Target, an unannotated protein from Actinomycetes bacterium: MTEMSETEGSGETSGIDPIVLPGDSRLGATARLAISIHGVPAVRLGDTDVRFATRHAQLALYLLVIAGPEGIPADQLIATLWQGAVPKRAANSMRTMLWQIRRSLGQESWRLRRSRGMVLFDLDGVQLDFEPGSELRRDQILTGWAFRIPPAIQPLLIVAA

Starting design, a 72-residue minibinder: SPEEYMKVILKMMKNMSPEELKLFGKALEAFFAKLEAALASGSKAEEDALDPDDMDDYLTQEFAYALHKASQ

Predicted structure:
């Protein structure tokens, strides 16, 4: 058992902590989630920039948003973020990253789901600077972010000639 | 293991209000229904997705969804 999973109680499972649950109005009752991917990307909840514990967590969210509601296979997301990782370490890293995203999103964490080997992000009601599922120019998005393109989103990205 | 499931469940319930506990009960029903279906189907992908090490993540997502639906 690793301390990274926060599962240690009497020495084995105490690392699992409750996350902030939906319905906590710390950011205001009606704050709207806004995600921009063009130029330097950002995530906002109302007037507040959403902060992420790691760049991996933030990048994963951007990739899921680009992929749209059909999501990204978990193994592709892992391969993008932790190239060459041992399967058990990759699974632990994925679990930690998903927890980090949920913590950053607070009330909006319900949007992040795992289902049938996919990771999904529900975009209903999210303010976006692009049309979900549309083709995007690679040189116009995620400025300042380097990443290998997951196969799931590769058809959506146009590389400039 | 059943013991690991119980530890996760009890830890999550520790700070819940009565209304949250009602919704968490629905999340538990949803999780165990998926687990039973995955075991019955023999689908390796669904069984792997319900790994006990991921139980807290699955319960959290179902509870978050239940709270969201309740707020609609």
């Amino acid at each position: 058992m690793t301390e990274m999973s926060e599962t240690e109680g009497s020495g084995e499972t105490s690392g699992i902590d409750p996350i902030v649950l939906p319905g906590d109005s710390r950011l205001g009752a009606t704050a709207r989630l806004a995600i921009s991917i063009h130029g330097v990307p950002a995530v906002r909840l109302g007037d507040t920039d959403v902060r992420f514990a790691t760049r991996h967590a933030q990048l994963a969210l951007y990739l899921l948003v680009i992929a749209g509601p059909e999501g990204i296979p978990a193994d592709q997301l892992i391969a993008t973020l932790w190239q060459g990782a041992v399967p058990k370490r990759a699974a632990n890293s994925m679990r930690t990253m998903l927890w980090q995203i949920r913590r950053s999103l607070g009330q909006e964490s319900w949007r992040l789901r795992r289902s049938r080997g996919m990771v999904l992000f529900d975009l209903d009601g999210v303010q976006l600077d692009f049309e979900p599922g549309s083709e995007l120019r690679r040189d116009q998005i995620l400025t300042g972010w380097a990443f290998r393109i997951p196969p799931a989103i590769q058809p959506l990205l146009i590389v400039a000639a | 293991s059943p013991e690991e499931y119980m530890k996760v469940i009890l830890k999550m319930m520790k700070n819940m209000s009565p209304e949250e506990l009602k919704l968490f009960g629905k999340a538990l029903e949803a999780f165990f229904a998926k687990l039973e279906a995955a075991l019955a189907s023999g689908s390796k992908a669904e069984e792997d997705a319900l790994d006990p090490d991921d139980m807290d993540d699955y319960l959290t997502q179902e509870f978050a969804y239940a709270l969201h639906k309740a707020s609609q």

All structures were computed rather than measured, as was each judgment of whether an edit strengthened binding, weakened it or left it alone.

## Design 1: L35Y and D54N

With L35Y and D54N, the binder came out about level with the starting design in the prediction. Position 35, in helix 2, had no lasting target contact as either residue. In helix 4, D54 had formed salt bridges with the target's R95 and R114, which neutral N54 gave up. The pose shifted: binder D57 traded its bridges to target R102 and R114 for one to R95, and binder E46 lost its bridge to target R116. This rearrangement had little net effect, and the starting design remained the running best.

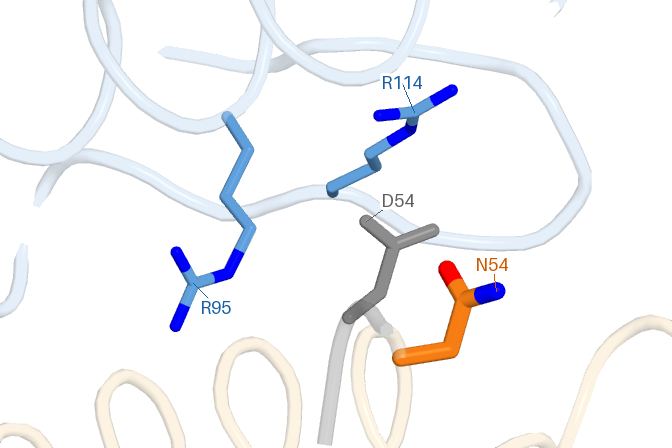
D54N beside target R95 and R114, with the old side chain in gray, the new one in orange and target residues in blue. Only one of the repeated predictions is pictured each time, with dashes for its possible hydrogen bonds; a bond that most other predictions lack is treated as absent in the text.

## Design 2: E62S and F63Y

E62S and F63Y put the design far behind in the prediction. In helix 4, E62 had paired with the target's R113, while F63 had rested against its L21. Serine removed the negative charge, and tyrosine brought a hydroxyl to a nonpolar contact. Either could have been costly, but the variant had no reliable pose in which to examine them.

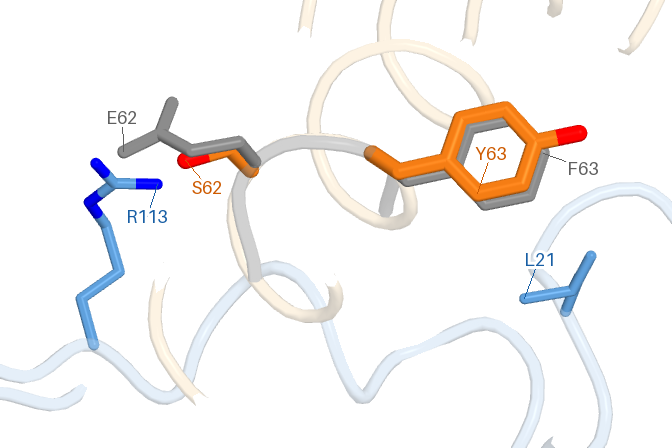
E62S and F63Y near target L21 and R113, with the variant overlaid on the earlier pose.

## Design 3: K7R and L67A

The pair K7R and L67A came out behind in the prediction, with an uncertain placement on the target. K7, in helix 1, had made no persistent contact, whereas L67, in helix 4, had lain against the target's P22. Alanine would offer that proline less nonpolar surface, but the setback could not be assigned to either edit.

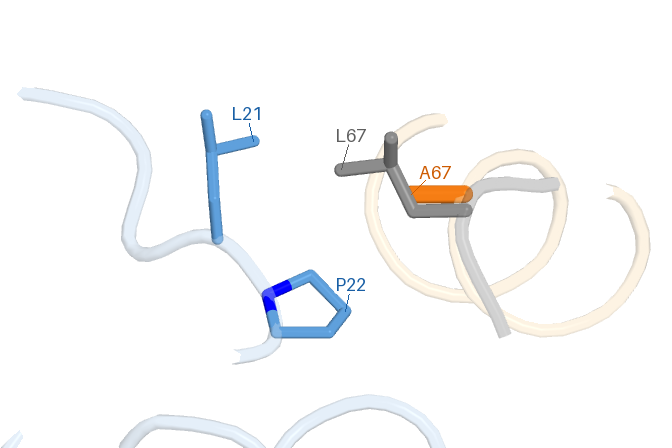
L67A near target L21 and P22.

## Design 4: D57N and Q61V

Combining D57N with Q61V left the binder far behind in the prediction, and no dependable pose emerged. D57 had formed salt bridges with the target's R102 and R114. One helical turn along, Q61 had hydrogen-bonded to R102 and the R114 backbone while leaning on R113. Asparagine lacks the charge and valine's side chain cannot hydrogen-bond, so together they probably dismantled much of this polar network.

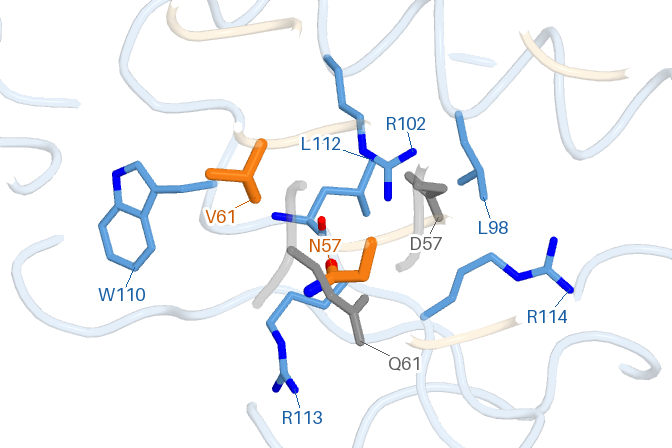
D57N and Q61V among target L98, R102, W110, L112, R113 and R114.

## Design 5: D54E and D57L

The design carrying D54E and D57L fell far behind in the prediction and could not be placed with confidence. Both aspartates had faced target arginines, D54 reaching R95 and R114, and D57 reaching R102 and R114. Glutamate kept the charge on a longer arm, while leucine put a hydrocarbon beside positive charges. Losing the acid at 57 was a plausible cause, as in design 4, though neither design isolated it.

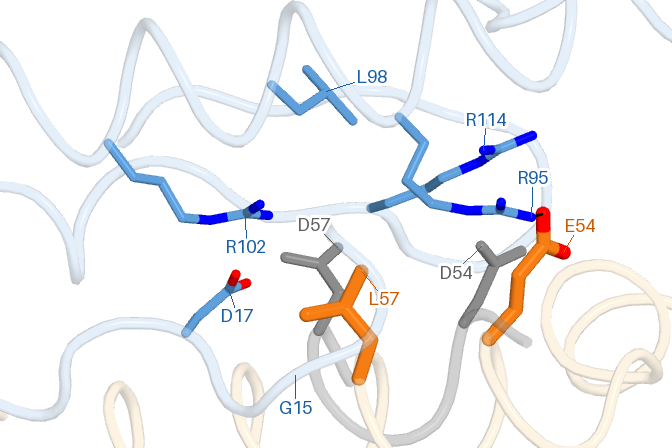
D54E and D57L with nearby target residues, including R95, R102 and R114.

## Design 6: D53Y and H68R

D53Y together with H68R came out far behind in the prediction. D53 had hydrogen-bonded through its backbone to the target's R95. H68, near the end of helix 4, had both nestled against and hydrogen-bonded to the target's W110. A long, flexible arginine may have been unable to reproduce that compact ring's fit, and tyrosine removed an acid near R95. Without a trustworthy pose, both explanations stayed tentative.

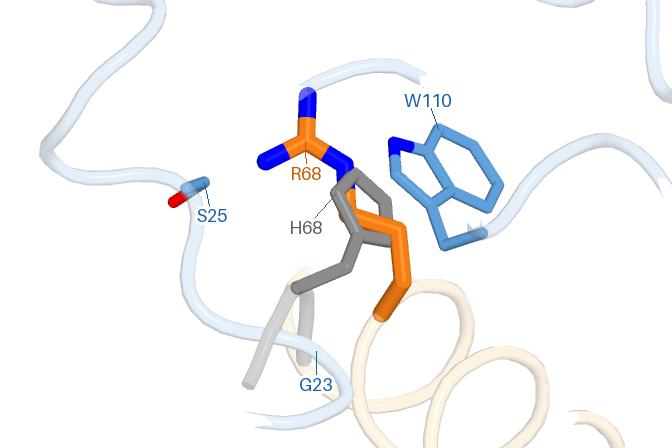
H68R near target G23, S25 and W110.

## Design 7: E47S

The single edit E47S finished roughly even with the running best in the prediction. Neither glutamate nor serine at this helix 3 position kept up a contact with the target, although the pose moved. An acid that paired with no target arginine was apparently dispensable. The starting design stayed the running best.

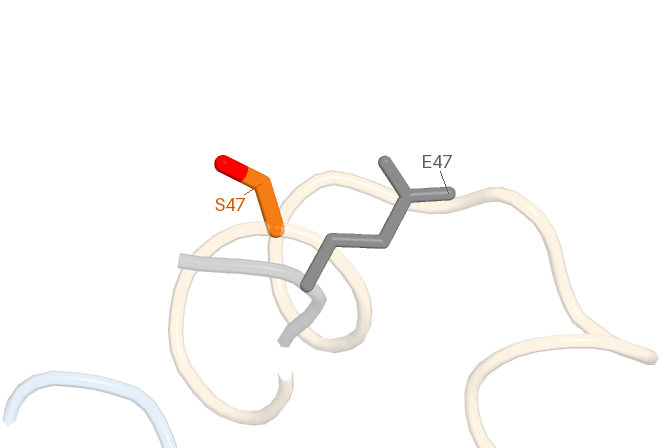
E47S, with no target residue close enough to be drawn.

## Design 8: M55A and L67Q

M55A and L67Q came out ahead in the prediction, and both were carried into the new running best. Position 55, in helix 4, had no regular target contact before or after. Q67 gave up the contact that L67 had made with the target's P22, and the pose shifted. The contacts did not explain the gain, but they suggested that touching P22 was optional, so its loss alone was an unlikely explanation for design 3.

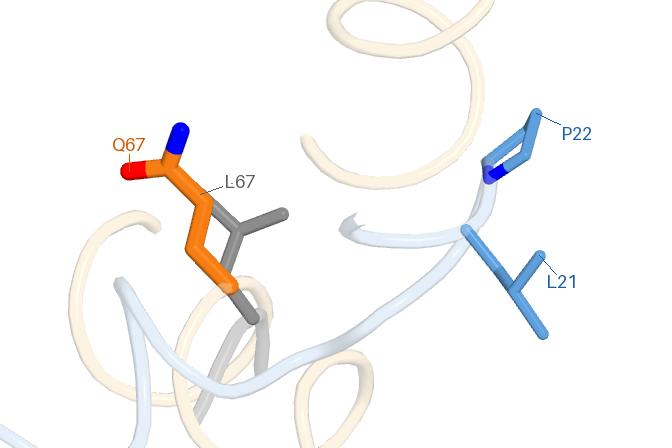
L67Q near target L21 and P22.

## Design 9: E47A and Y58K

With E47A and Y58K, the binder dropped far behind the running best in the prediction and had no well-defined pose. E47 had made no lasting contact and had already tolerated serine, so suspicion fell mainly on position 58. There the tyrosine had lain against the target's R114. An aromatic ring suits arginine's flat, charged end, whereas lysine would bring a repelling charge.

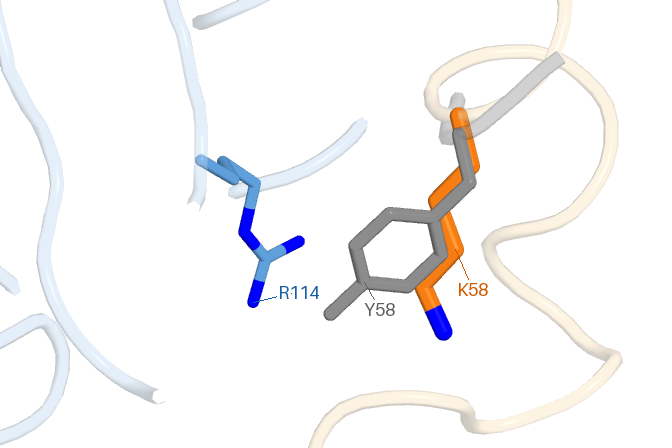
Y58K beside target R114.

## Design 10: E36K and D54N

E36K and D54N moved the design ahead in the prediction, making it the running best. Position 36, in helix 2, stayed out of steady contact. N54 replaced the aspartate's salt bridges to target R95 and R114 with hydrogen bonds to the same residues. Binder D48 gained a salt bridge to R114, while binder D53 lost its backbone hydrogen bond to R95.

The new bridge may have compensated for the charge removed at 54. In design 1, with different accompanying residues, N54 had held neither arginine and brought no gain, so the credit here belonged to the pair.

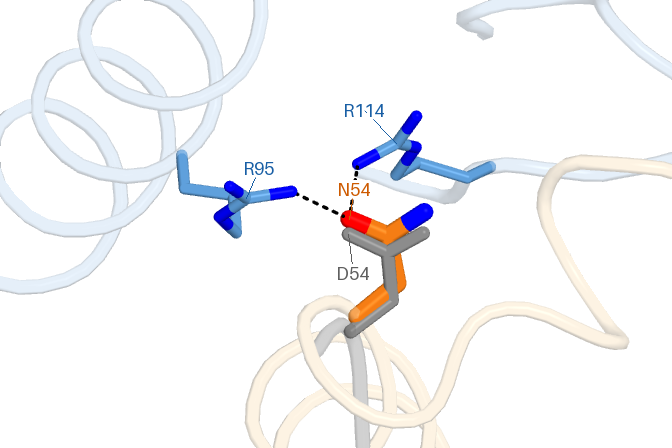
D54N beside target R95 and R114.

## Design 11: D48E

D48E alone sent the design far behind in the prediction. D48, in helix 3, had formed a salt bridge with the target's R114, but E48 found no stable partner. The pose shifted, and the backbone hydrogen bond between binder A45 and target G117 disappeared. Binder Q61 regained a hydrogen bond to target R102, while binder K34 came near the like charge of target R113. Because glutamate differs from aspartate by just a methylene group, the result suggested that the acid's exact reach mattered here.

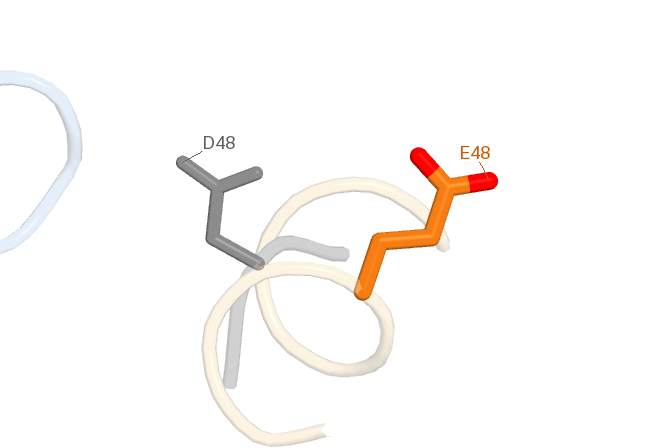
D48E, with the old binder overlaid on the new pose and no target residue close enough to be drawn.

## Design 12: D48S and D51S

The prediction placed D48S with D51S far behind, without a convincing pose. Serine could not preserve D48's salt bridge to the target's R114. D51, in the loop before helix 4, had made no sustained target contact, though it might have helped shape that loop. The result agreed with design 11 in pointing to a need for aspartate at 48.

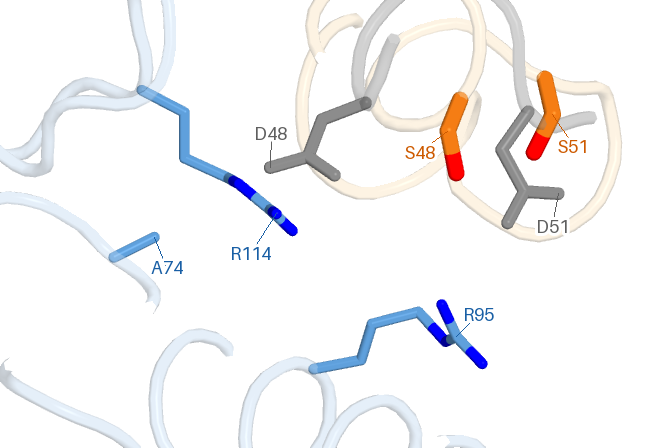
D48S and D51S near target A74, R95 and R114, with the variant overlaid on the earlier pose.

## Design 13: K34Q and E62D

K34Q and E62D also came out far behind in the prediction, leaving the pose unresolved. K34, in helix 2, had only grazed the target's S115, while E62 had formed a salt bridge with its R113. Aspartate kept the charge but may have been too short to deliver it. That reading also fitted the loss with serine in design 2, although each design included another edit.

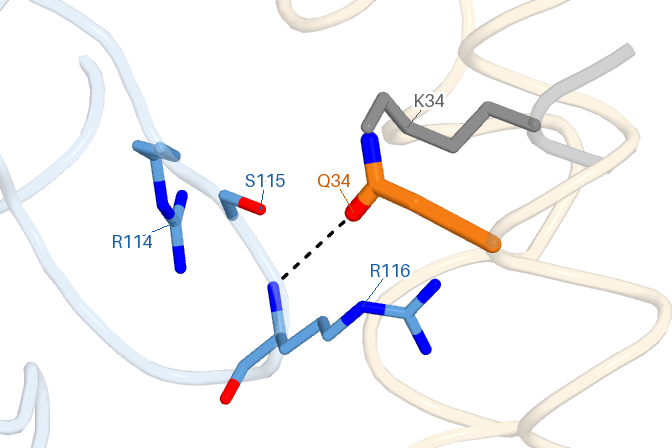
K34Q near target R114, S115 and R116.

## Design 14: D53N and A64R

With D53N and A64R, the binder came out behind in the prediction. Position 53 just brushed the target's R95 before and after. A64 had sat against the target's W110; R64 kept that contact, lay against target L21, hydrogen-bonded to its backbone and formed a salt bridge with target D24. The pose shifted, bringing binder K34 near target R113. The added contacts did not yield a net gain, perhaps because the bulky arginine displaced the helix or because the charge at 53 was missed.

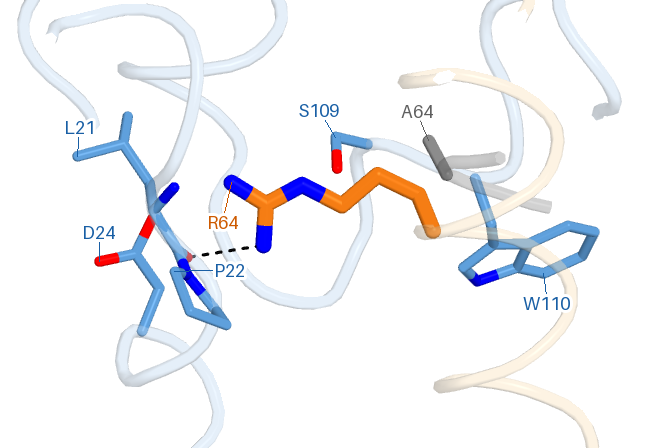
A64R among target L21, P22, D24, S109 and W110.

## Design 15: E46D

E46D took the design ahead in the prediction and was kept in the running best. E46, in helix 3, had lain along the target's R116 and formed a salt bridge with it. The shorter D46 made only glancing contact, and binder K34 came close to the like charge of target R113. This single edit accounted for the gain, but the contacts did not reveal why.

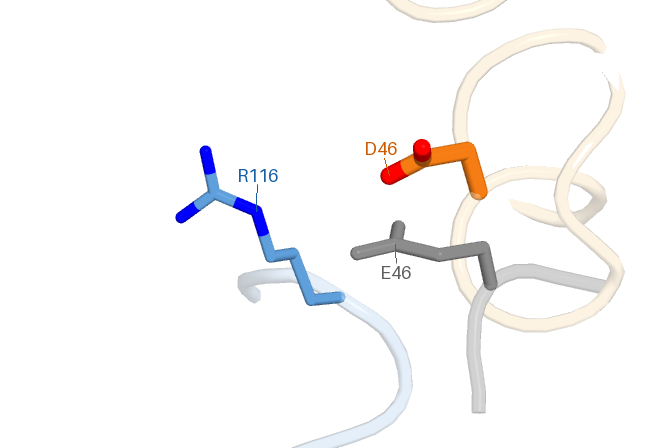
E46D beside target R116.

## Design 16: K26I and L35F

K26I and L35F came out ahead in the prediction and gave the next running best. Both lay in helix 2, and neither position had a steady target contact before or after. The pose shifted, and in this design binder D46 formed a salt bridge with target R116. The new nonpolar side chains may have altered the binder's own packing, but their contacts offered no direct explanation.

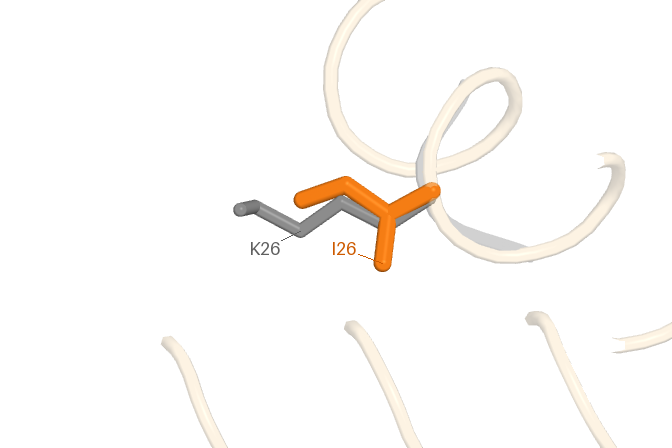
K26I, with no target residue close enough to be drawn.

## Design 17: D46Y and Y65E

Introducing D46Y and Y65E left the design far behind in the prediction, with no reliable placement. Tyrosine at 46 removed the acid that had paired with the target's R116. Glutamate at 65 replaced a ring that had rested against the target's W110 with a charge poorly suited to that aromatic surface. Either change could have caused the loss.

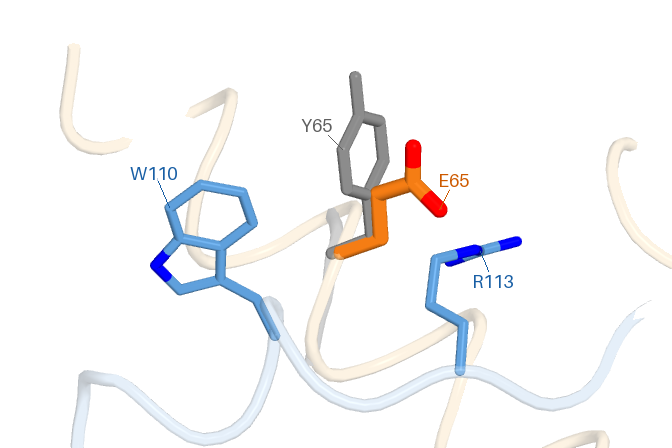
Y65E near target W110 and R113, with the variant overlaid on the earlier pose.

## Design 18: D53L

D53L on its own finished far behind in the prediction. D53 had only skimmed the target's R95, whereas L53 pressed against it and the pose shifted. Closer contact was therefore no advantage. Aspartate may have supplied useful negative charge near R95 or stabilized the start of helix 4, a reading consistent with the losses in designs containing tyrosine or asparagine there.

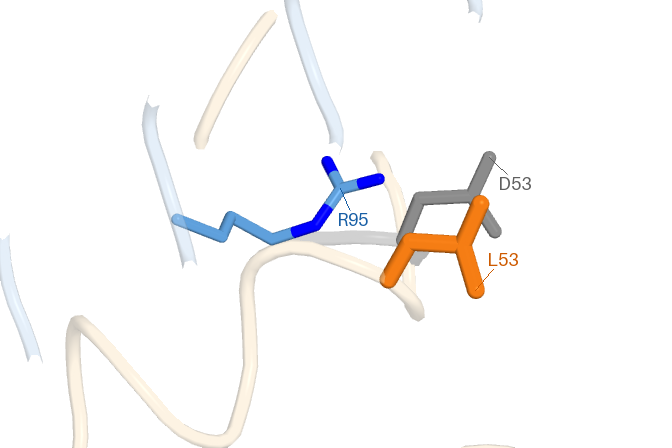
D53L beside target R95.

## What the target wants

Design 16 was the best overall and came out far ahead of the start in the prediction, with a confidently modelled interface. It carried K26I, L35F, E36K, E46D, D54N, M55A and L67Q.

Final sequence: SPEEYMKVILKMMKNMSPEELKLFGIALEAFFAKFKAALASGSKADEDALDPDNADDYLTQEFAYAQHKASQ

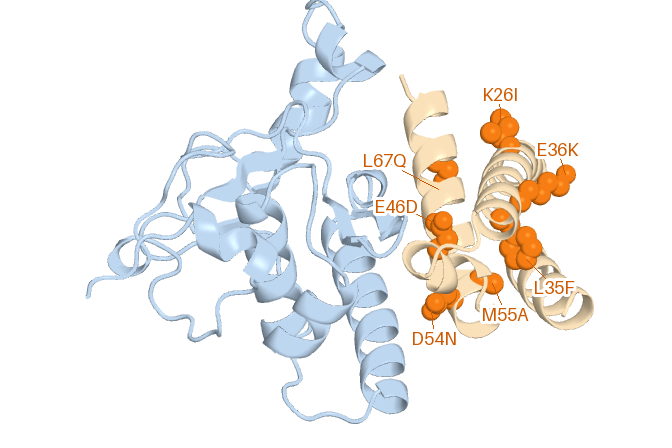
The final complex, with the target in pale blue, the binder in pale orange and side chains that differ from the start as orange spheres.

The predictions favored precisely placed acids facing the target's arginines: binder D46 at R116, D48 and D57 at R114, and E62 at R113. Binder Y58 and Q61 also lay against R114, with Q61 hydrogen-bonding to its backbone. A neutral amide, N54, sufficed at target R95, and binder A45 made a backbone hydrogen bond to target G117. Around the target's W110, the favored arrangement was a small A64, an aromatic Y65 and a hydrogen-bonding H68. Many of these preferences rested on paired edits and were correspondingly less certain.

The clearest changes to avoid were lengthening the acid at 48 and placing leucine at 53. Designs that removed the acid at 57 or 62, or put a charge at 58, 64 or 65, also fell behind. Binder position 47 tolerated serine, and position 67 did not need to touch the target. Overall, the predictions favored side chains of the right charge and reach over simply adding contacts.